Student: What are we starting from?

Tutor: An antibody Fv and its target, a MoaD/ThiS family protein from Thermoplasmata. Every structure and binding effect here is computed, not measured.

Target: MEVEVETREGRKKLEMPPGFTGEDLLKKLGLAPDAVIIVVDGKPVPYKEKIEGKNIRIIRVASGG

Starting design: VH: QVQLQQSGAEVKKPGSSVKVSCKASGGTFSYYVISWVRQAPGQGLEWMGGIDPELGTANYAQKFQGRVTITADESTSTAYMELSSLRSEDTAVYYCAQREDIGTFFEYWGKGTLVTVSS VL: SYVLTQPPSASGTPGQRVAISCSGSNSNVGSIFVHWYQQLPGAAPKLLIYSDDIRPSGVPDRFSGSNSGTSASLAISRLQSEDEADYYCAAFLYGSGYYVFGGGTKVTVL

Folding the sequences together gives this model.
């Protein structure tokens, strides 16, 4: 299924399997789990949980050195 | 399109220092970590370190700690790697490479800068 | 310190499948994303596979990756002469901020 993800670089369109988790999303984007928070419809979601919602944002928590 | 333009080849004497530049274009400089990876003739890739230009902090491989300094100048979108106390074993191609600051892979690479250390 | 280990070489004839292993310290690659870089003769490295098994746009589908948790692997199916190159596995260790490359595998097309 096609999903849109908002990042500070803009919106990205991704092809994801139904029932994908935050972990699957971070894998697809190649992002370090410790560096981000996944926010779905304005609420943070633990990265191991299914993404159930429309407005997905990746928020930077810390810059890894 | 992101492009990484490196400075030209250098010939150095043992005991001197070299400073290689890497100018980034086609993106927002502060969003990316610029890293340095070297390759001696016939050898593999060796990560030396990288710099987060937003934080202004560098991280170095333990092997190079104390000999390498990595800096960035946001105003010119340029990162630098300086290696001191050069030895013949430092003869290598030095690549700069770019990853997102929250990312885990190098999407863009410079063409490399050959540094030759000889007496 | 964390080390990624690859065989130094692999070979095949055109049309064959070649696989390259990448094992990590303590036989553990299950907690990291393994990336693969291709280096053609005389060229800079190029991203080939990221996050174990994802091909960037423009990489042919005959390149595939996997991660079993104890080992990662790059496979080249329908081997072609232009696949003769060095291949490196790599990982970002986000706990330390260090980046690690495997020793590289030279693929020869016979």
């Amino acid at each position: 299924m096609e999903v849109e993800v908002e990042t500070r670089e803009g919106r990205k369109k991704l092809e994801m399997p139904p029932g994908f988790t935050g972990e699957d999303l971070l894998k697809k984007l190649g992002l370090a789990p410790d560096a981000v928070i996944i926010v779905v419809d304005g609420k943070p979601v633990p990265y191991k949980e299914k993404i159930e919602g429309k407005n997905i944002r990746i928020i930077r928590v810390a810059s890894g050195g | 399109q992101v492009q990484l333009q490196q400075s030209g080849a250098e010939v150095k004497k043992p005991g001197s220092s070299v400073k290689v530049s890497c100018k980034a274009s086609g993106g927002t400089f502060s969003y990316y970590v610029i890293s340095w990876v070297r390759q001696a003739p016939g050898q593999g890739l060796e990560w030396m370190g990288g710099i987060d230009p937003e934080l202004g902090t560098a991280n170095y491989a333990q092997k190079f700690q104390g000999r390498v300094t990595i800096t960035a100048d946001e105003s010119t979108s340029t990162a630098y790697m300086e290696l001191s106390s050069l030895r013949s074993e430092d003869t290598a191609v030095y690549y700069c490479a770019q990853r997102e600051d929250i990312g885990t892979f190098f999407e863009y690479w410079g063409k490399g800068t050959l540094v030759t250390v000889s007496s | 310190s964390y080390v990624l280990t690859q065989p130094p070489s692999a070979s095949g004839t055109p049309g064959q499948r070649v696989a390259i292993s990448c094992s990590g310290s303590n036989s553990n690659v299950g907690s990291i994303f393994v990336h693969w870089y291709q280096q053609l003769p005389g060229a800079a490295p190029k991203l080939l596979i990221y996050s174990d098994d994802i091909r960037p746009s423009g990489v042919p589908d005959r390149f595939s990756g996997s991660n079993s948790g104890t080992s990662a692997s790059l496979a080249i199916s329908r081997l072609q002469s232009e696949d003769e190159a060095d291949y490196y596995c790599a990982a970002f260790l986000y706990g330390s901020g260090y980046y690690v490359f495997g020793g590289g595998t030279k693929v020869t097309v016979l």

Student: How does the Fv sit?

Tutor: I'll number each chain sequentially and mark binder residues HC (heavy) or LC (light); unmarked residues are the target's. HC Ile102 nestles against Leu31, Ala35, Val36 and Arg60, while it and HC Thr104 hydrogen-bond to the target's backbone. HC Glu54 and HC Asp101 pair with Arg8 and Arg60. The light chain covers Lys27, Lys28 and the stretch from Ala32 to Asp34.

Student: Taking this as the working design, is replacing HC Glu54 with Asp likely to harm binding?

Tutor: No, it is likely neutral. Glu bridges to Arg8 and Arg60, while the shorter Asp makes no steady contact. Perhaps HC Asp101, which engages both arginines, is enough. We keep Glu.

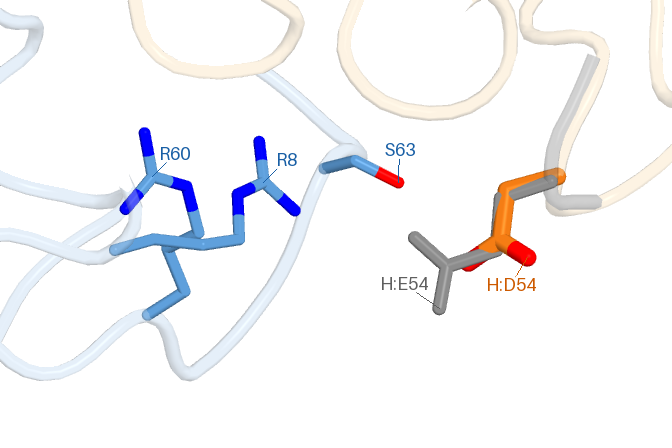
HC Glu54 to Asp near Arg8, Arg60 and Ser63, with the old side chain gray, the new one orange and target residues blue. The close-ups each come from a single predicted structure, whose polar contacts are dashed; the text follows the consensus of the predictions, so the two can differ.

Student: Assess whether HC Tyr31 to Leu, HC Tyr32 to Asn and LC Ser51 to Gln together damage binding.

Tutor: They do; predicted binding suffers greatly. The tyrosines meet Arg8 and Glu9, and the serine hydrogen-bonds to the Lys27 backbone. The variant has no reliable pose, and we can't apportion blame.

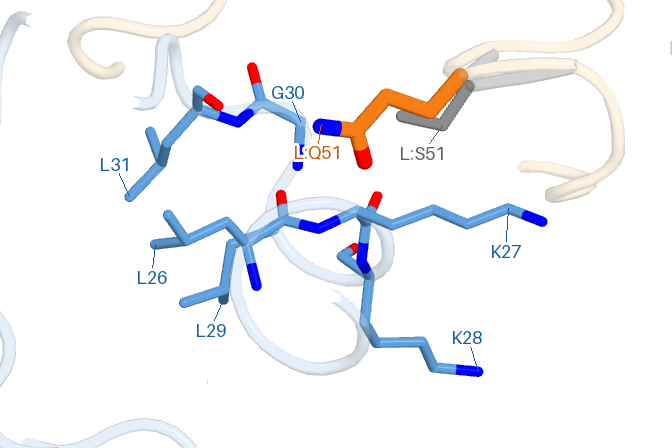
LC Ser51 to Gln, laid onto the earlier design's pose, beside Lys27, Lys28 and Gly30.

Student: Is the HC Tyr31 to His variant a poorer binder than the working design?

Tutor: No, it is predicted to be equivalent. His still lies against Arg8 but gives up the Glu9 contact and a backbone hydrogen bond. A new salt bridge from LC Asp52 to Lys27 may compensate. Tyr stays.

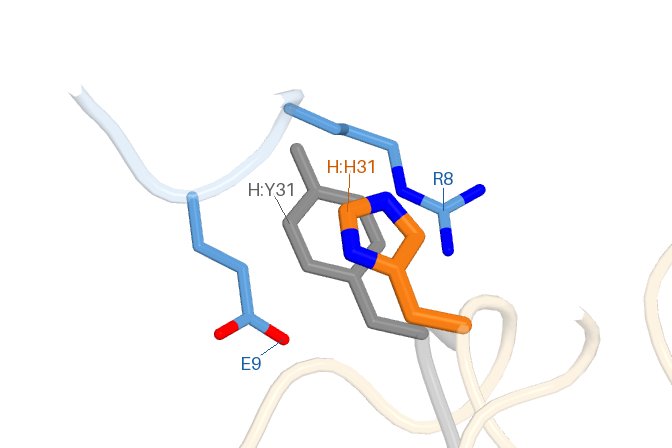
HC Tyr31 to His beside Arg8 and Glu9.

Student: Should I expect HC Tyr31 to Pro to leave binding intact, or change it?

Tutor: Expect a change for the worse. Pro touches Arg8 and Glu9 but lacks the backbone bond to Arg8. His lacks that too, so the likelier cause is losing the flat aromatic ring or constraining the loop.

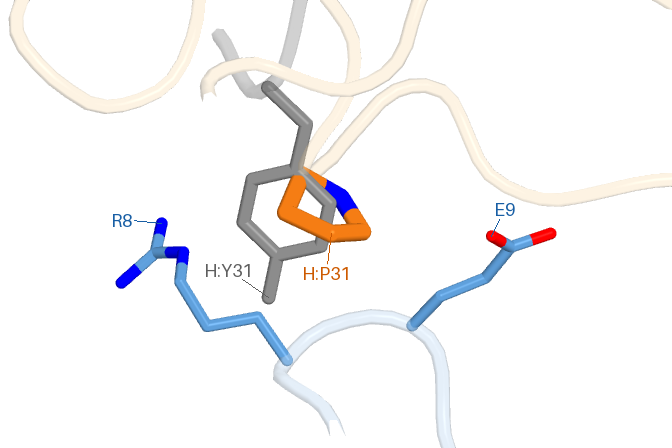
HC Tyr31 to Pro beside Arg8 and Glu9.

Student: With HC Leu55 to Ile and HC Asp101 to Gly, does the Fv bind less well?

Tutor: Yes, less well in the prediction. Ile loses Leu's contact with Ser63, and Gly forfeits the salt bridges to Arg8 and Arg60. Removing an acid beside two arginines is a plausible cause, though this step doesn't isolate it.

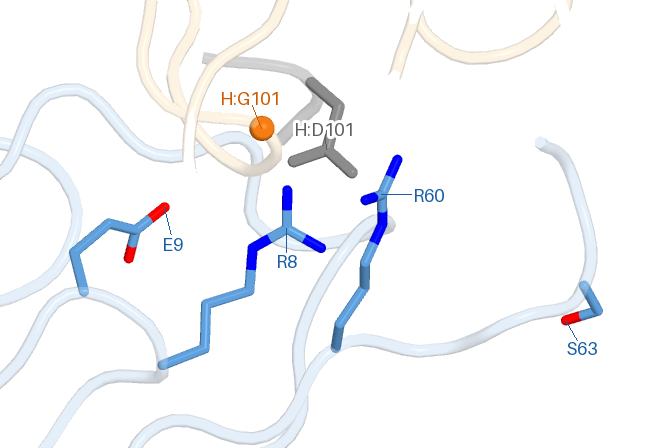
HC Asp101 to Gly near Arg8, Glu9 and Arg60.

Student: Is LC Tyr50 to Gly likely to be harmful?

Tutor: Yes, likely very harmful. This framework tyrosine hydrogen-bonds to the Lys28 backbone and rests on Gly30. With Gly, no dependable pose emerges. The ring may both cover the target and support neighboring binder loops.

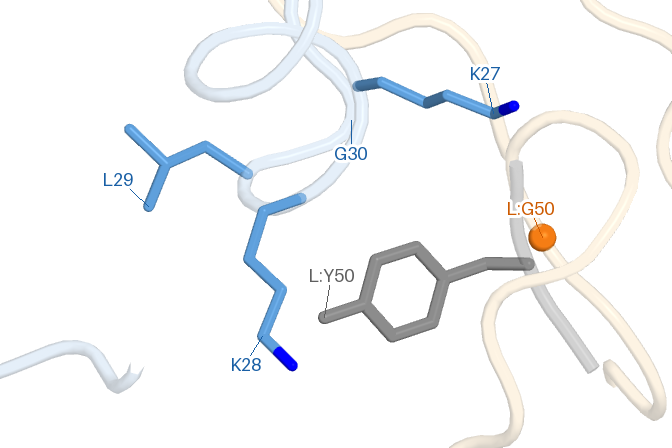
LC Tyr50 to Gly near Lys28, Leu29 and Gly30.

Student: Assess whether HC Asp52 to Tyr, HC Ile102 to Tyr and LC Phe33 to Tyr damage binding.

Tutor: They do; modelled binding suffers. HC Tyr52 loses Asp's hydrogen bond to Ser63. HC Tyr102 reaches Arg8 but loses Ala35 and the backbone bond to Ala32, suggesting a poorer fit. LC Tyr33 adds a bond to the Lys27 backbone, but its own effect can't be separated here.

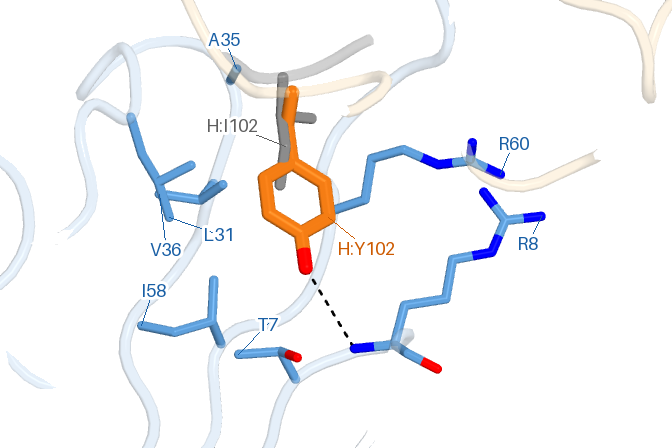
HC Ile102 to Tyr among Arg8, Leu31, Ala35, Val36 and Arg60.

Student: Do LC Ser51 to Met and LC Tyr94 to Met make a poorer binder?

Tutor: Yes, a far poorer one is predicted, with no trustworthy pose. Met can offer neither the serine's hydroxyl near Lys27 nor the tyrosine's ring over Ala32, Pro33 and Asp34. Either loss could matter.

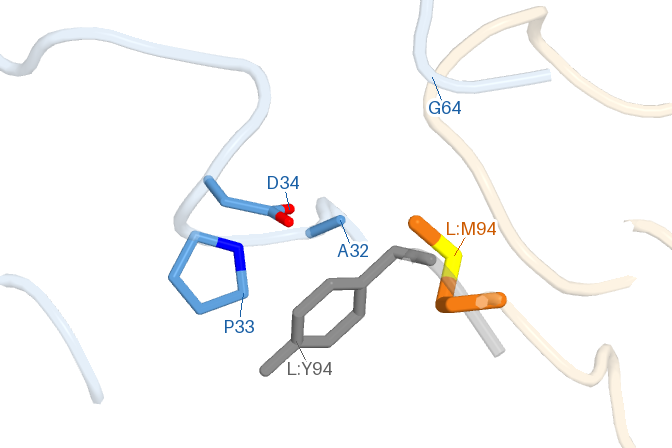
LC Tyr94 to Met beside Ala32, Pro33 and Asp34.

Student: Should I expect HC Glu100 to Arg with HC Asp101 to Leu to change binding?

Tutor: Yes, for the worse, by prediction. Glu sits near the like-charged Glu9 and pairs with Lys12; Arg reverses that, pairing with Glu9 but approaching Lys12. Leu touches Arg60 yet surrenders both salt bridges. Relieving one repulsion apparently doesn't cover these costs.

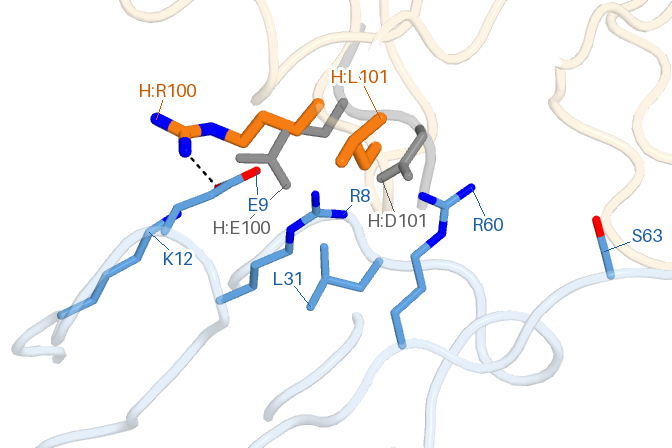
HC Glu100 to Arg and HC Asp101 to Leu near Arg8, Glu9, Lys12 and Arg60.

Student: Does the HC Tyr31 to Trp variant bind less well?

Tutor: No, it is predicted to bind better. Like Tyr, Trp lies on Arg8 and Glu9, and its broader ring probably covers them more fully. Elsewhere, LC Asp52 pairs with Lys27 and HC Glu100 releases Lys12. This becomes the working design.

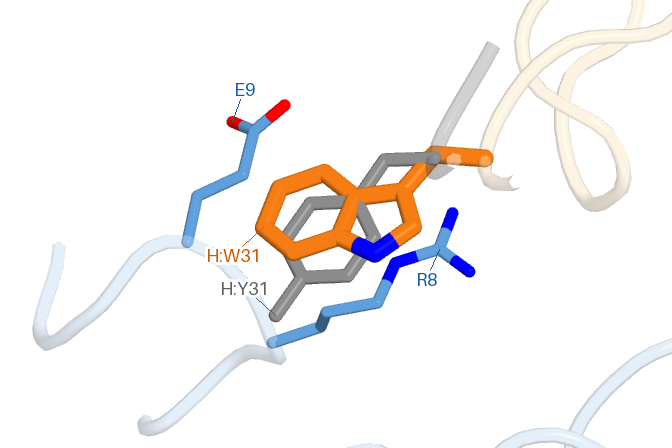
HC Tyr31 to Trp beside Arg8 and Glu9.

Student: Is LC Phe33 to Tyr on its own likely to be harmful?

Tutor: No, likely beneficial, and we carry it forward. Phe leans on Leu26 and Lys27. Tyr leans on Lys27 and Gly30 and hydrogen-bonds to the backbone of Lys27 and Leu31. The hydroxyl probably explains the gain, which suggests the earlier three-tyrosine variant was let down by its heavy-chain replacements.

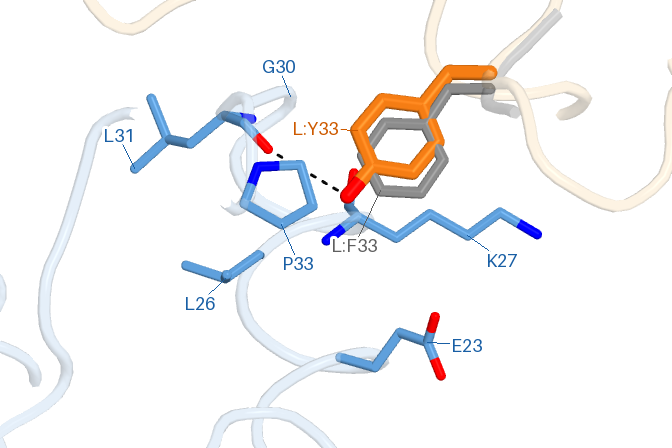
LC Phe33 to Tyr near Leu26, Lys27, Gly30 and Leu31.

Student: Assess whether HC Glu100 to Ser damages binding.

Tutor: It does; computed binding suffers badly. In the working design, Glu now pairs with Arg8, though it remains near Glu9. Ser removes that repulsion but loses the salt bridge and only grazes Glu9. LC Tyr33 also loses its hold on Gly30 and Leu31. Ser may leave this space underfilled.

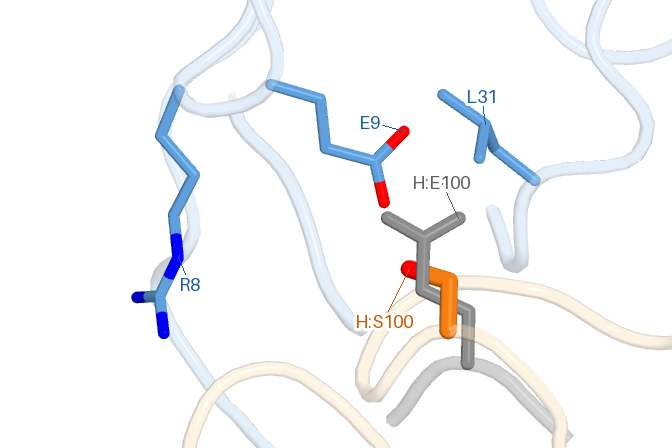
HC Glu100 to Ser near Arg8, Glu9 and Leu31.

Student: Is the HC Leu55 to Tyr variant a poorer binder?

Tutor: No, an equivalent one in the prediction. Leu touches Ser63, whereas Tyr hydrogen-bonds to Arg60 and lies against it and Gly65. The added contacts bring no clear benefit, so Leu stays.

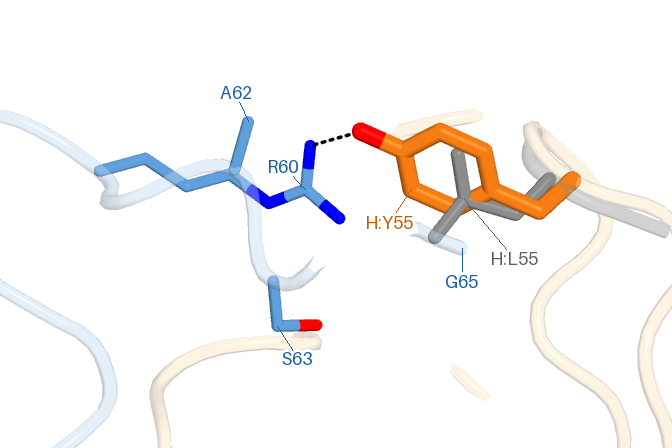
HC Leu55 to Tyr near Arg60, Ser63 and Gly65.

Student: Should I expect HC Glu100 to Phe, LC Tyr50 to His and LC Ile54 to Phe to leave binding intact?

Tutor: Expect a change for the better, and all three join the working design. HC Phe100 trades the Arg8 salt bridge for packing against Thr7, Arg8, Glu9 and Leu31, while HC Asp52 and HC Glu54 pick up salt bridges to the arginines. LC His50 only skims the target, as Tyr does by now, and LC Phe54 rests on Lys28 as Ile does. Filling the space beside Glu9 with an uncharged ring is an appealing explanation, but no replacement is isolated.

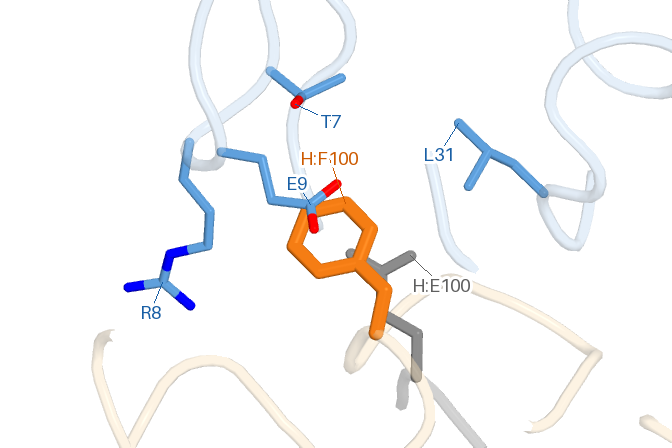
HC Glu100 to Phe among Thr7, Arg8, Glu9 and Leu31.

Student: With HC Leu55 to Tyr, HC Ile102 to Trp and LC Tyr33 to Ile, does the Fv bind less well?

Tutor: Yes, it is predicted to bind far less well, and its pose is uncertain. Trp may be too bulky for Ile's niche at Leu31, Ala35 and Val36, and LC Ile33 has no hydroxyl for the Leu31 backbone. HC Tyr55 was tolerated alone earlier, making it the weaker suspect.

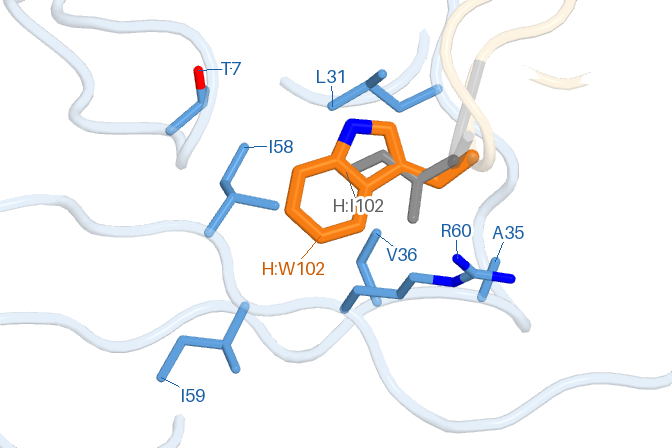
HC Ile102 to Trp among Leu31, Ala35, Val36 and Arg60.

Student: Are HC Asp52 to Trp and HC Phe105 to Tyr likely to be harmful?

Tutor: Yes, likely very harmful. Trp swaps a salt bridge with Arg60 for packing, and HC Leu55 and HC Asp101 stop packing on that arginine. HC Tyr105 touches Gly30 just as Phe does. The disturbance around Arg60 is the more visible cause, though either replacement could contribute.

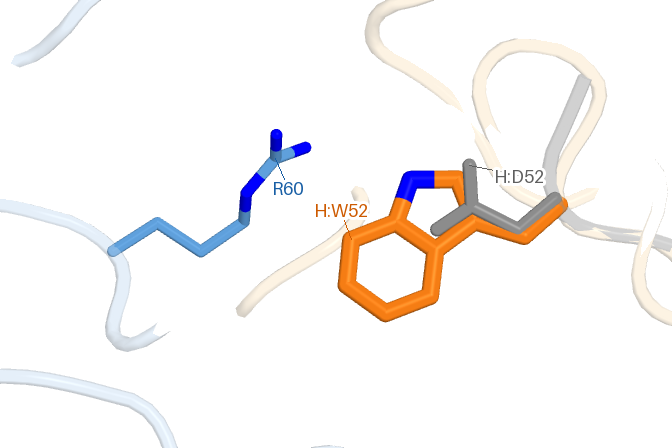
HC Asp52 to Trp beside Arg60.

Student: Assess whether HC Gly103 to Lys damages binding.

Tutor: It does; predicted binding suffers severely, and no credible pose remains. Gly hardly contacts Gly30 and Leu31, but it lies between HC Ile102 and HC Thr104, which both bond to the target's backbone. Lys may not fit there, or may distort the loop.

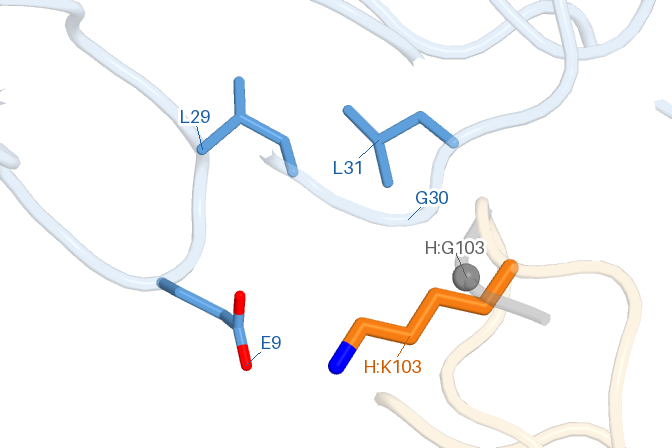
HC Gly103 to Lys near Glu9, Gly30 and Leu31.

Student: Do LC Phe54 to Glu and LC Tyr94 to Phe make a poorer binder?

Tutor: No, a better one is predicted, and both are kept. Glu preserves the packing on Lys28 and adds a salt bridge. Phe stays on Ala32, exchanging Asp34 and Ala35 for Pro33, and LC Ser51 gains a bond to the Gly30 backbone. Both replacements suit their surroundings, so neither gets sole credit.

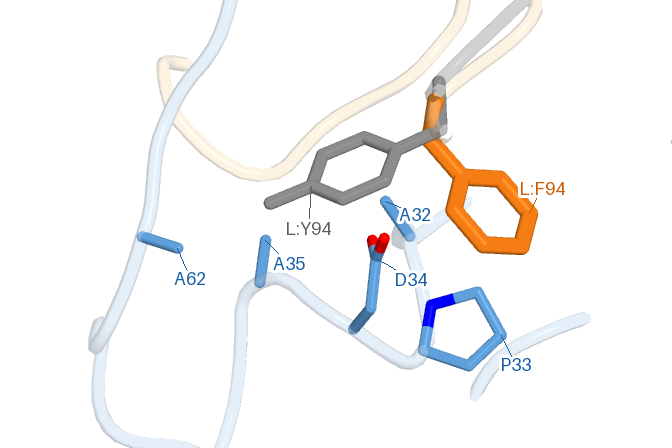
LC Tyr94 to Phe near Ala32, Pro33, Asp34 and Ala35.

Student: Which design is best overall?

Tutor: That one, with HC Trp31 and Phe100, and LC Tyr33, His50, Glu54 and Phe94. It is predicted to bind far better than the start, with a confidently modelled interface.

Final design: VH: QVQLQQSGAEVKKPGSSVKVSCKASGGTFSWYVISWVRQAPGQGLEWMGGIDPELGTANYAQKFQGRVTITADESTSTAYMELSSLRSEDTAVYYCAQRFDIGTFFEYWGKGTLVTVSS VL: SYVLTQPPSASGTPGQRVAISCSGSNSNVGSIYVHWYQQLPGAAPKLLIHSDDERPSGVPDRFSGSNSGTSASLAISRLQSEDEADYYCAAFLFGSGYYVFGGGTKVTVL

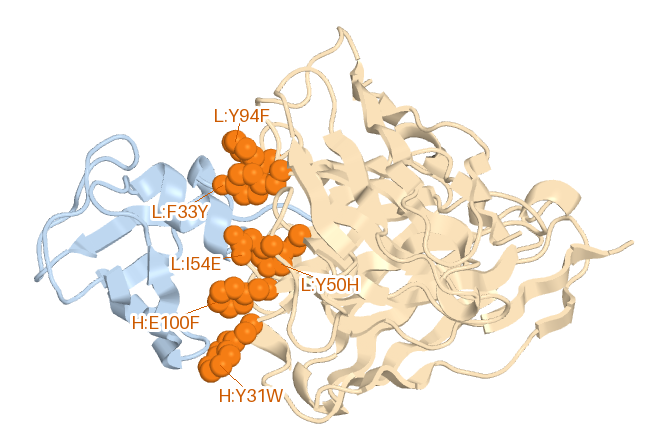
The whole final complex, with the target pale blue, the binder pale orange and side chains that differ from the start as orange spheres.

Student: So what does this target want from a binder?

Tutor: The predictions favor a compact hydrophobic side chain, HC Ile102, against Leu31, Ala35 and Val36, with HC Gly103 and Thr104 continuing the loop along the target's backbone. Around Arg8 and Glu9 they favor broad rings, HC Trp31 and probably HC Phe100. Arg8 and Arg60 appear to want acids, particularly HC Asp101 and Asp52, while HC positions 54 and 55 are more forgiving.

On the light chain, they favor Tyr33 and Ser51 for hydrogen bonds to the backbone between Lys27 and Leu31, acids at LC 52 and 54 facing the lysines, and a ring at LC 94 over Ala32 and Pro33.

They argue against Pro at HC 31, Ser at HC 100, Lys at HC 103 and Gly at LC 50. Less certainly, since these only came in combinations, they discourage bulky rings at HC 52 or 102, longer side chains at LC 51, and removing the acid at HC 101.